Target, lipid A 3-O-deacylase from Gemmatimonas: MMRIKRGTQVLAVSVGAMVAPTPAVAQPQLLRGSALQWQVALSDAVSTRTASHNEFIDGDFSTVAVQVAKPLVRWRGATFSWLVEIQPVIRVLSGAPPERVPTLANDPAEAGNPERLARYSLRRSVGVGIAPFGAEAQMPLAAHTHLIVNVTSGGAWFSQVVPYGKATQANFTVAPGVAFQQDVGSQSAMAVGYALHHLSNASMGGANPGMNSHLLFLRWTRKR

Starting design, a 90-residue minibinder: MDDIDAVLEGLEAFLGLLEQMDHRPRHAELRRKAKALLREMIAIAKEYKALGEPSEEETEEFKRKARETMKRLLEVMGPLIPAVFFGDDD

Computed backbone of the complex, before any changes:
Amino acid sequence: MMRIKRGTQVLAVSVGAMVAPTPAVAQPQLLRGSALQWQVALSDAVSTRTASHNEFIDGDFSTVAVQVAKPLVRWRGATFSWLVEIQPVIRVLSGAPPERVPTLANDPAEAGNPERLARYSLRRSVGVGIAPFGAEAQMPLAAHTHLIVNVTSGGAWFSQVVPYGKATQANFTVAPGVAFQQDVGSQSAMAVGYALHHLSNASMGGANPGMNSHLLFLRWTRKR
Amino acid sequence: MDDIDAVLEGLEAFLGLLEQMDHRPRHAELRRKAKALLREMIAIAKEYKALGEPSEEETEEFKRKARETMKRLLEVMGPLIPAVFFGDDD
């Protein structure tokens, strides 16, 4: 749990530090009229857990993302972009860990209401997402290979409460990620990566168990 | 509060990116507004985090301030994104 949260913080802080202004040494080059990079990513969870207690959720999380990246800054060989993402479809299977299912002994009002109790069962939801506050660094490793570090943040809306119980259908999302990107021909690239997708309602619902999904993703980029 | 930490890190990364942008005249006012609102949202989140174990009243005040500031930020982002992504160079 702490190591997973620490890794998220390190990735997000790393992107922020890479774009933070530095006085008078190796000034960032602002990129004018840069070509948009259109990207499509397929993501699938290898593990899902509650965010609040890092408890295993026997479920899944998969999504298609469409991204537009606008390169804005070049600094020390790295390119920094504003990343806007739309997830036209998110598929989630989520429910409560066994220890979080209410019982008549511990929560008779919740356990005694069939509709509320059903929200703790493993249930499928579909959703959509938008993440307009994204940042991405593309760092050269070789002539046609880049290390990608990014963070996306925004919101997602689901057909059911996510992940379970007294949570909400609307959630905030933050997803730091890392990938290796390989140029494919002169106008395209492919990337394989990992993202830690964090969703929560910031305690705006009756509860906020939250959900951390460890995603593997494959991304196609059209450069020109 | 893991949720607040994640939000802070995302907002700070994005603010850092915007702070690297040249003040081009075409969308300079929208960028100024967006950065100011991002700094406000960051400050709200930091204030809430500093409470440690906030009361129900403190949590409701945070929600109110965050919702209002986010609404204003999204209103600026609506025109800013097209201006930066699809607009002509100055």

All structures and binding effects described here were predicted by computer, not measured.

## Trial 1: L73K

The predicted effect of L73K was to reduce binding sharply relative to the starting design, the first parent sequence. L73, in the binder's third helix, had rested against target F133. With lysine there, the complex could not be modelled reliably, perhaps because a charged side chain was a poor partner for the aromatic ring. The swap was discarded.

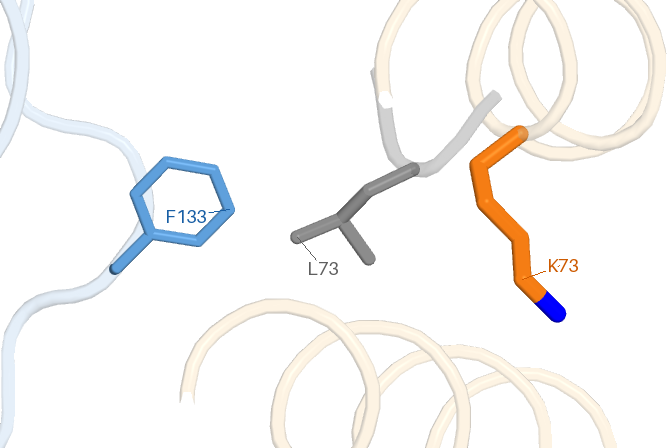
L73K beside target F133, with the variant laid onto the parent's pose, the old side chain in gray, the new in orange and the target in blue. Here and below, any dashes link polar atoms that lie close in one sampled model; the description keeps to bonds found in a majority of the models.

## Trial 2: F14A

F14A greatly weakened predicted binding and was also rejected. F14, in the binder's first helix, had lain against target W82 and F133. The variant had no dependable pose to inspect, but replacing a ring with a methyl group probably left hydrophobic space unfilled.

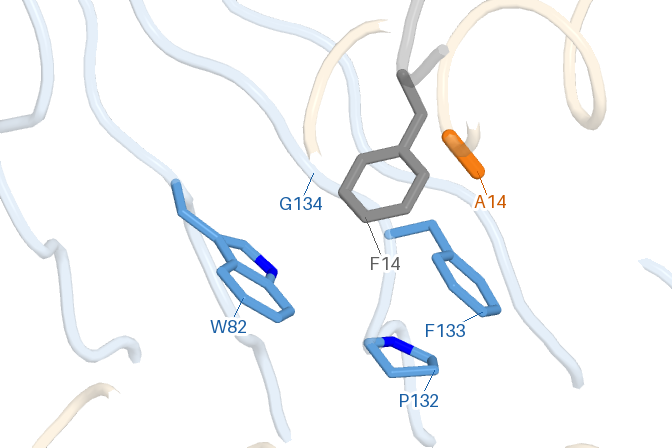
F14A with target W82, P132, F133 and G134.

## Trial 3: F85L

All told, the F85L variant was predicted to bind far more weakly. F85, late in the binder's third helix, had contacted target L36, V68, K70, W82 and V84. Leucine preserved the hydrophobic character yet gave no convincing complex, which suggested that the ring's size or flat shape mattered too. The parent sequence kept F85.

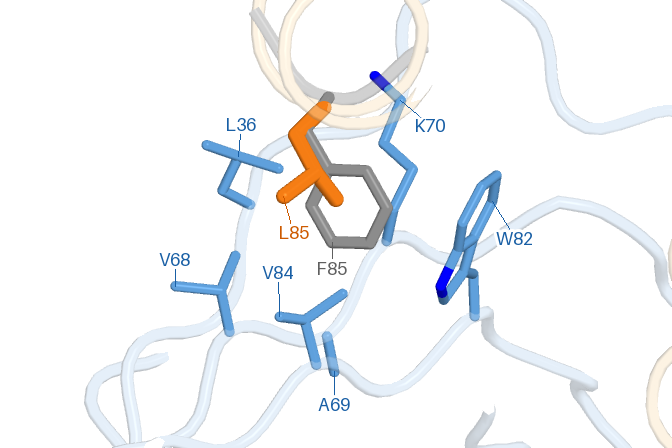
F85L with target L36, V68, A69, K70, W82 and V84.

## Trial 4: Q20W

When the binder carried Q20W, its computed affinity held about steady. In the first helix, Q20 had hydrogen-bonded to the backbone of target V19 and A20 and touched target P21 and V73. Tryptophan instead met target P28, V73, W75 and F80. Elsewhere, binder D3 and D5 lost hydrogen bonds to target S200 and Q9, respectively. The new packing may only have offset the lost polar contacts, and the swap was not kept.

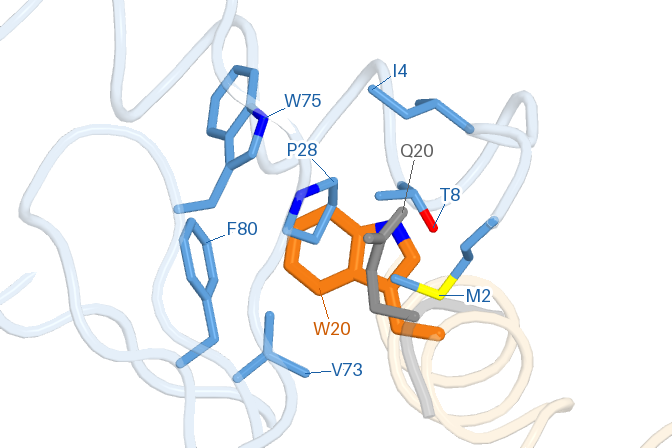
Q20W with target M2, I4, T8, P28, V73, W75 and F80.

## Trial 5: V7M+H23G

What V7M+H23G did to predicted binding was improve it greatly. In the binder's first helix, V7 had only grazed target V174, whereas the longer methionine reached target F172. In the following loop, H23 had made no lasting contact, and glycine lightly brushed target L30 and R32. The binder also gained a hydrogen bond from its M1 backbone to target H198, and its A13 met target V151.

Methionine may have improved the hydrophobic fit, and glycine may have let the loop bend more easily, but neither swap was tested alone. Both entered the parent sequence.

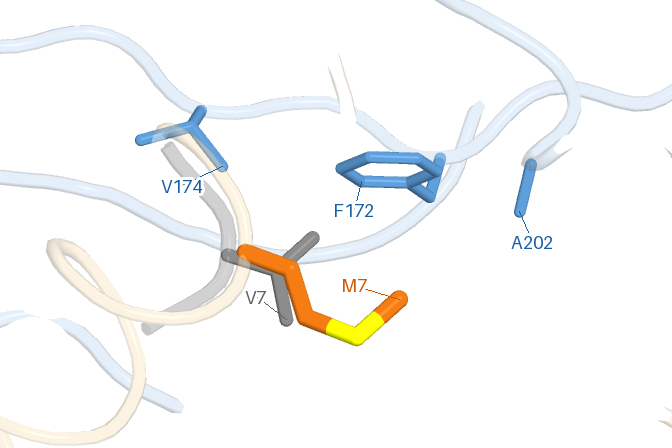
V7M with target F172, V174 and A202.

## Trial 6: R24D

R24D greatly strengthened predicted binding. Binder R24, in the same loop, had hydrogen-bonded to the backbone of target L31 and L72. Aspartate gave up those bonds, settled against target L30 and formed a salt bridge with target R32. Binder R26 also came to lie against that arginine despite their like charges. Replacing a positive charge with a negative one beside a basic target residue plausibly explained the gain, and the swap was carried forward.

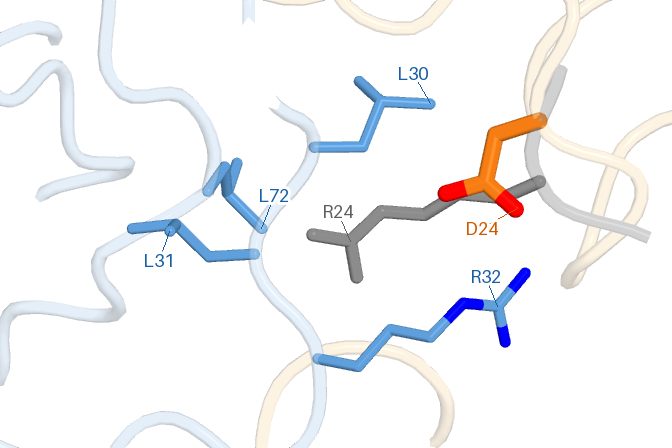
R24D with target L30, L31, R32 and L72.

## Trial 7: A6T+R26D

On balance, the A6T+R26D variant was expected to bind more weakly. In the first helix, threonine kept alanine's contacts with target V174 and H198, but binder M1 lost its hold on target P176, L196 and H198. In the binder's loop, D26 formed a salt bridge with target R32, replacing arginine's packing there and its hydrogen bond to the backbone of target L31.

The branched threonine may have displaced the binder's N-terminus, or R26 may have offered more than its charge suggested. A new salt bridge was no guarantee of improvement, and both swaps were dropped.

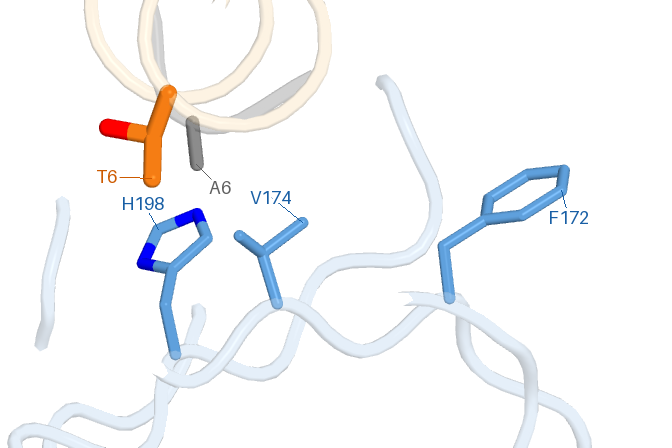
A6T with target F172, V174 and H198.

## Trial 8: Q20L

With Q20L in the binder, modelled affinity rose. In this parent sequence, Q20 had rested on target V73 and F80 without its earlier hydrogen bonds. Leucine kept both contacts and added target W75, while binder V84 gained target L72. A compact nonpolar side chain seemed to suit this patch, where the bulkier tryptophan had brought no gain in an earlier parent. The swap was kept, although its losses included the salt bridge between binder D24 and target R32.

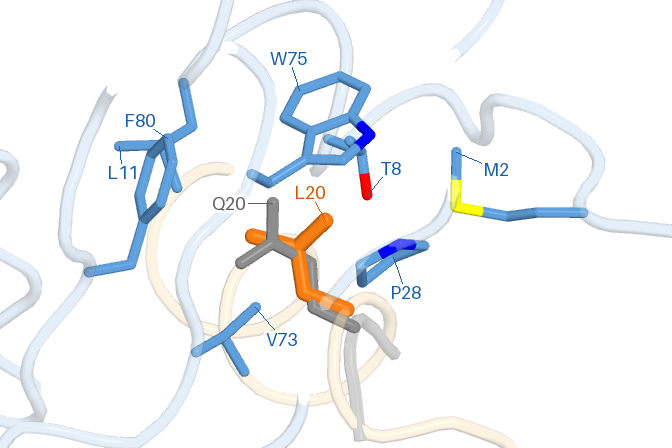
Q20L with target M2, T8, L11, P28, V73, W75 and F80.

## Trial 9: L73I

L73I did essentially nothing to predicted binding. Isoleucine lay against target F133 as leucine had. Elsewhere, binder D89 gained a contact with target G33, and binder M77 lost one with target P132. The site apparently tolerated different branching in a hydrophobic side chain of the same size. The parent sequence retained leucine.

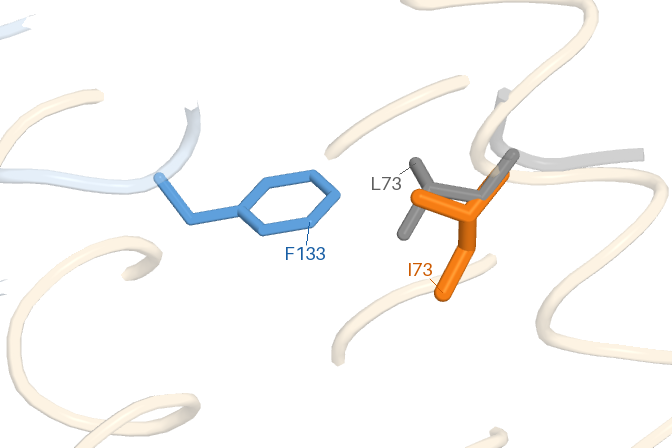
L73I with target F133.

## Trial 10: R67E+L73Q

R67E+L73Q weakened computed binding. In the binder's third helix, R67 had skimmed target M204, and glutamate found no stable partner. Glutamine only grazed target F133, against which leucine had packed, and binder L74 lost that ring as well. Poorer burial of F133 was a likely cause, consistent with L73K, though a cost from R67E could not be excluded. Neither swap was kept.

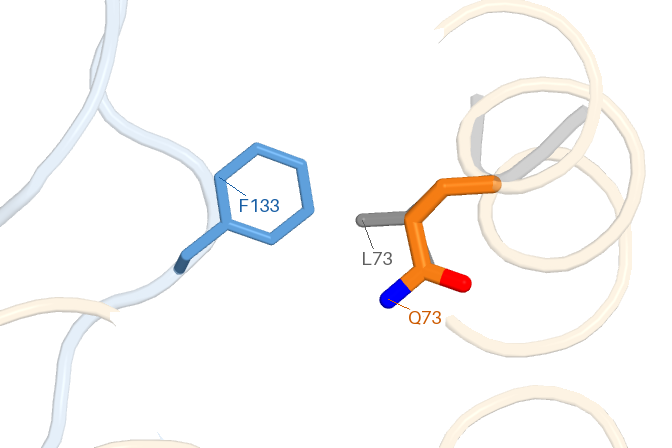
L73Q with target F133.

## Trial 11: F14V+K63R

Overall, the F14V+K63R variant was predicted to bind more weakly. Valine kept phenylalanine's contact with target F133 but fell short of target W82, and binder M70 and L73 both lost F133. In the third helix, K63 had touched target S203 and M204, whereas arginine contacted only S203, adding a hydrogen bond to its backbone. As with F14A, the missing ring seemed the likelier problem, but the two effects could not be separated. The pair was rejected.

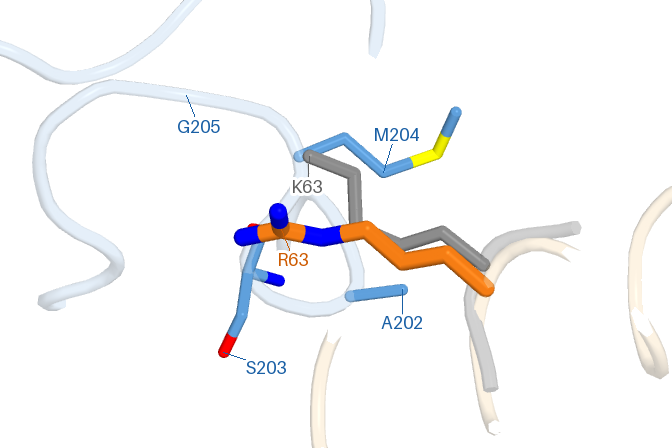
K63R with target A202, S203, M204 and G205.

## Trial 12: L20N

Once the binder carried L20N, its predicted affinity fell. Asparagine hydrogen-bonded to the backbone of target V19 but gave up leucine's contacts with target V73, W75 and F80. The polar bond apparently did not repay the lost hydrophobic packing, in keeping with leucine's advantage over glutamine. L20 stayed in the parent sequence.

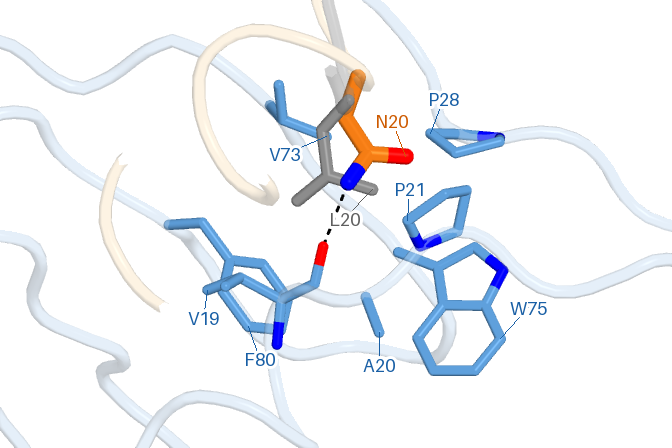
L20N with target V19, A20, P21, P28, V73, W75 and F80.

## Trial 13: R67V+D90L

The effect of R67V+D90L on modelled binding was negligible. Valine packed against target M204, which arginine had only brushed, while the binder's last residue had no lasting target contact as either aspartate or leucine. The added packing may have been too peripheral to matter, and neither swap was adopted.

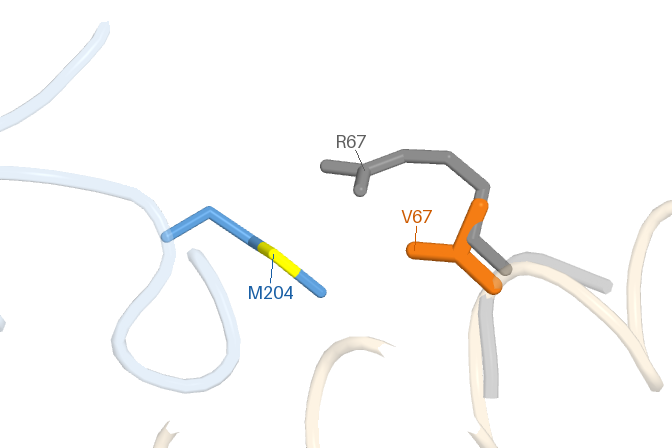
R67V with target M204.

## Trial 14: F14N+F85E

F14N+F85E severely weakened predicted binding. The swaps removed two binder rings that had both contacted target W82, with F14 also meeting target F133 and F85 covering the patch around target V68 and V84. No reliable complex emerged. Polar and charged replacements probably suited this largely nonpolar surface poorly, although earlier trials suggested that losing either ring could have been enough. The parent sequence was unchanged.

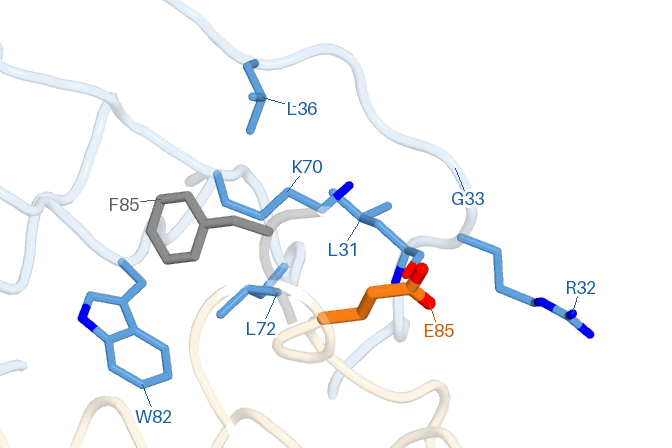
F85E, with the variant laid onto the parent's pose, beside target L31, R32, G33, L36, K70, L72 and W82.

## Trial 15: G23E

All told, the G23E variant was expected to bind much like the parent sequence, and it was not adopted. Glutamate, like glycine, made only glancing contact with target L30. The binder's loop therefore did not seem to need glycine's flexibility, and the gain in trial 5 may have owed more to adding methionine or removing histidine.

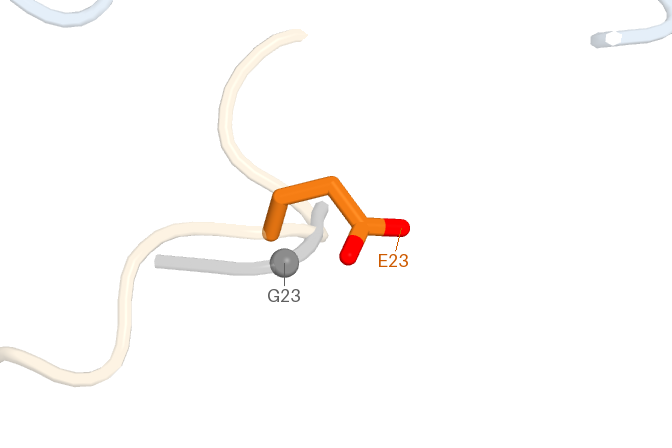
G23E, with no target residue near enough to be drawn.

## Trial 16: D2S

With D2S in place, the binder's computed affinity held about steady. Aspartate and serine alike just brushed target H198, so the charge at this N-terminal position appeared to matter little. Binder M1 lost contact with target P176, while binder E19 gained a hydrogen bond to the backbone of target G7. The swap was set aside.

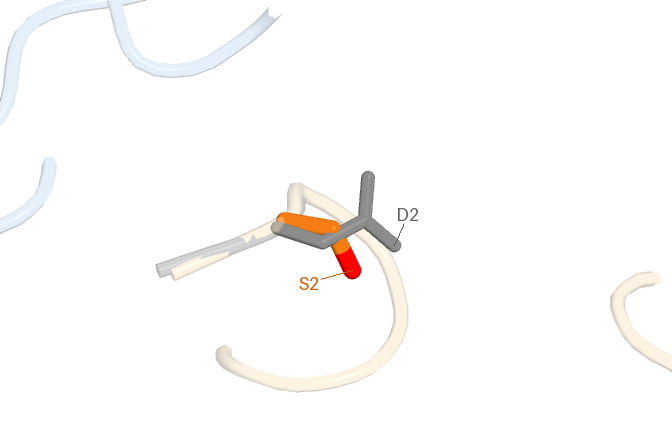
D2S, with no target residue close enough to appear.

## Trial 17: D90G

D90G made essentially no difference to predicted binding. The binder's terminal aspartate had no steady partner, and glycine only skimmed target G33. As in trial 13, this end of the chain seemed to contribute little, and the swap was not kept.

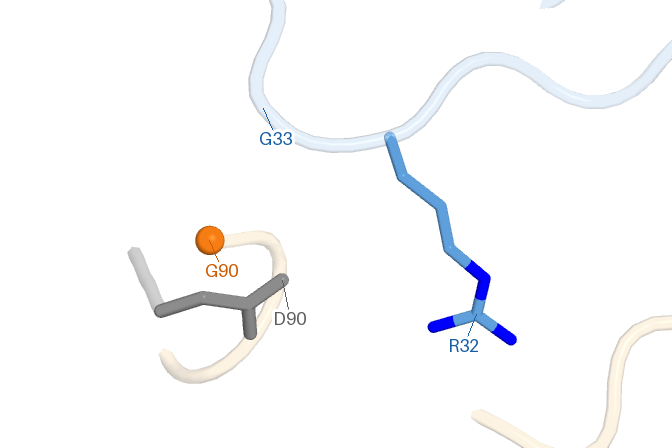
D90G with target R32 and G33.

## The final design

The best design was the parent sequence established in trial 8. It carried V7M+H23G+R24D+Q20L and was predicted to bind far more strongly than the starting design, through a confidently modelled interface.

Final sequence: MDDIDAMLEGLEAFLGLLELMDGDPRHAELRRKAKALLREMIAIAKEYKALGEPSEEETEEFKRKARETMKRLLEVMGPLIPAVFFGDDD

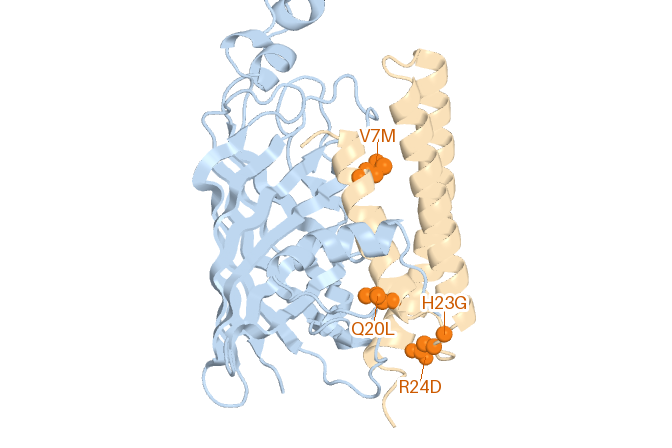
The whole final complex, with the target in pale blue, the binder in pale orange and the side chains that differ from the start as orange spheres.

## What the target favored

The predictions favored, above all, a hydrophobic face formed by the binder's first and third helices over target W82 and F133. Binder positions 14 and 85 did best with phenylalanine, and position 73 with leucine or isoleucine. Binder L17, M70, L74, M77, L80, I81 and V84 completed this face but were never varied.

Around that core, the models favored leucine at binder position 20, against target V73, W75 and F80, and aspartate over arginine at position 24, near target L30 and R32. Methionine at binder position 7 was supported only as part of a pair, and its contact with target F172 did not persist in the final model. Binder positions 2, 23 and 90 tolerated change, and position 67 accepted valine.

The predictions argued against smaller or polar side chains at binder positions 14 and 85, charged or polar ones at 73, and polar ones at 20. They also disfavored A6T+R26D, despite its added salt bridge. On this target, a new hydrogen bond or charge pair was generally a poor trade for established hydrophobic packing.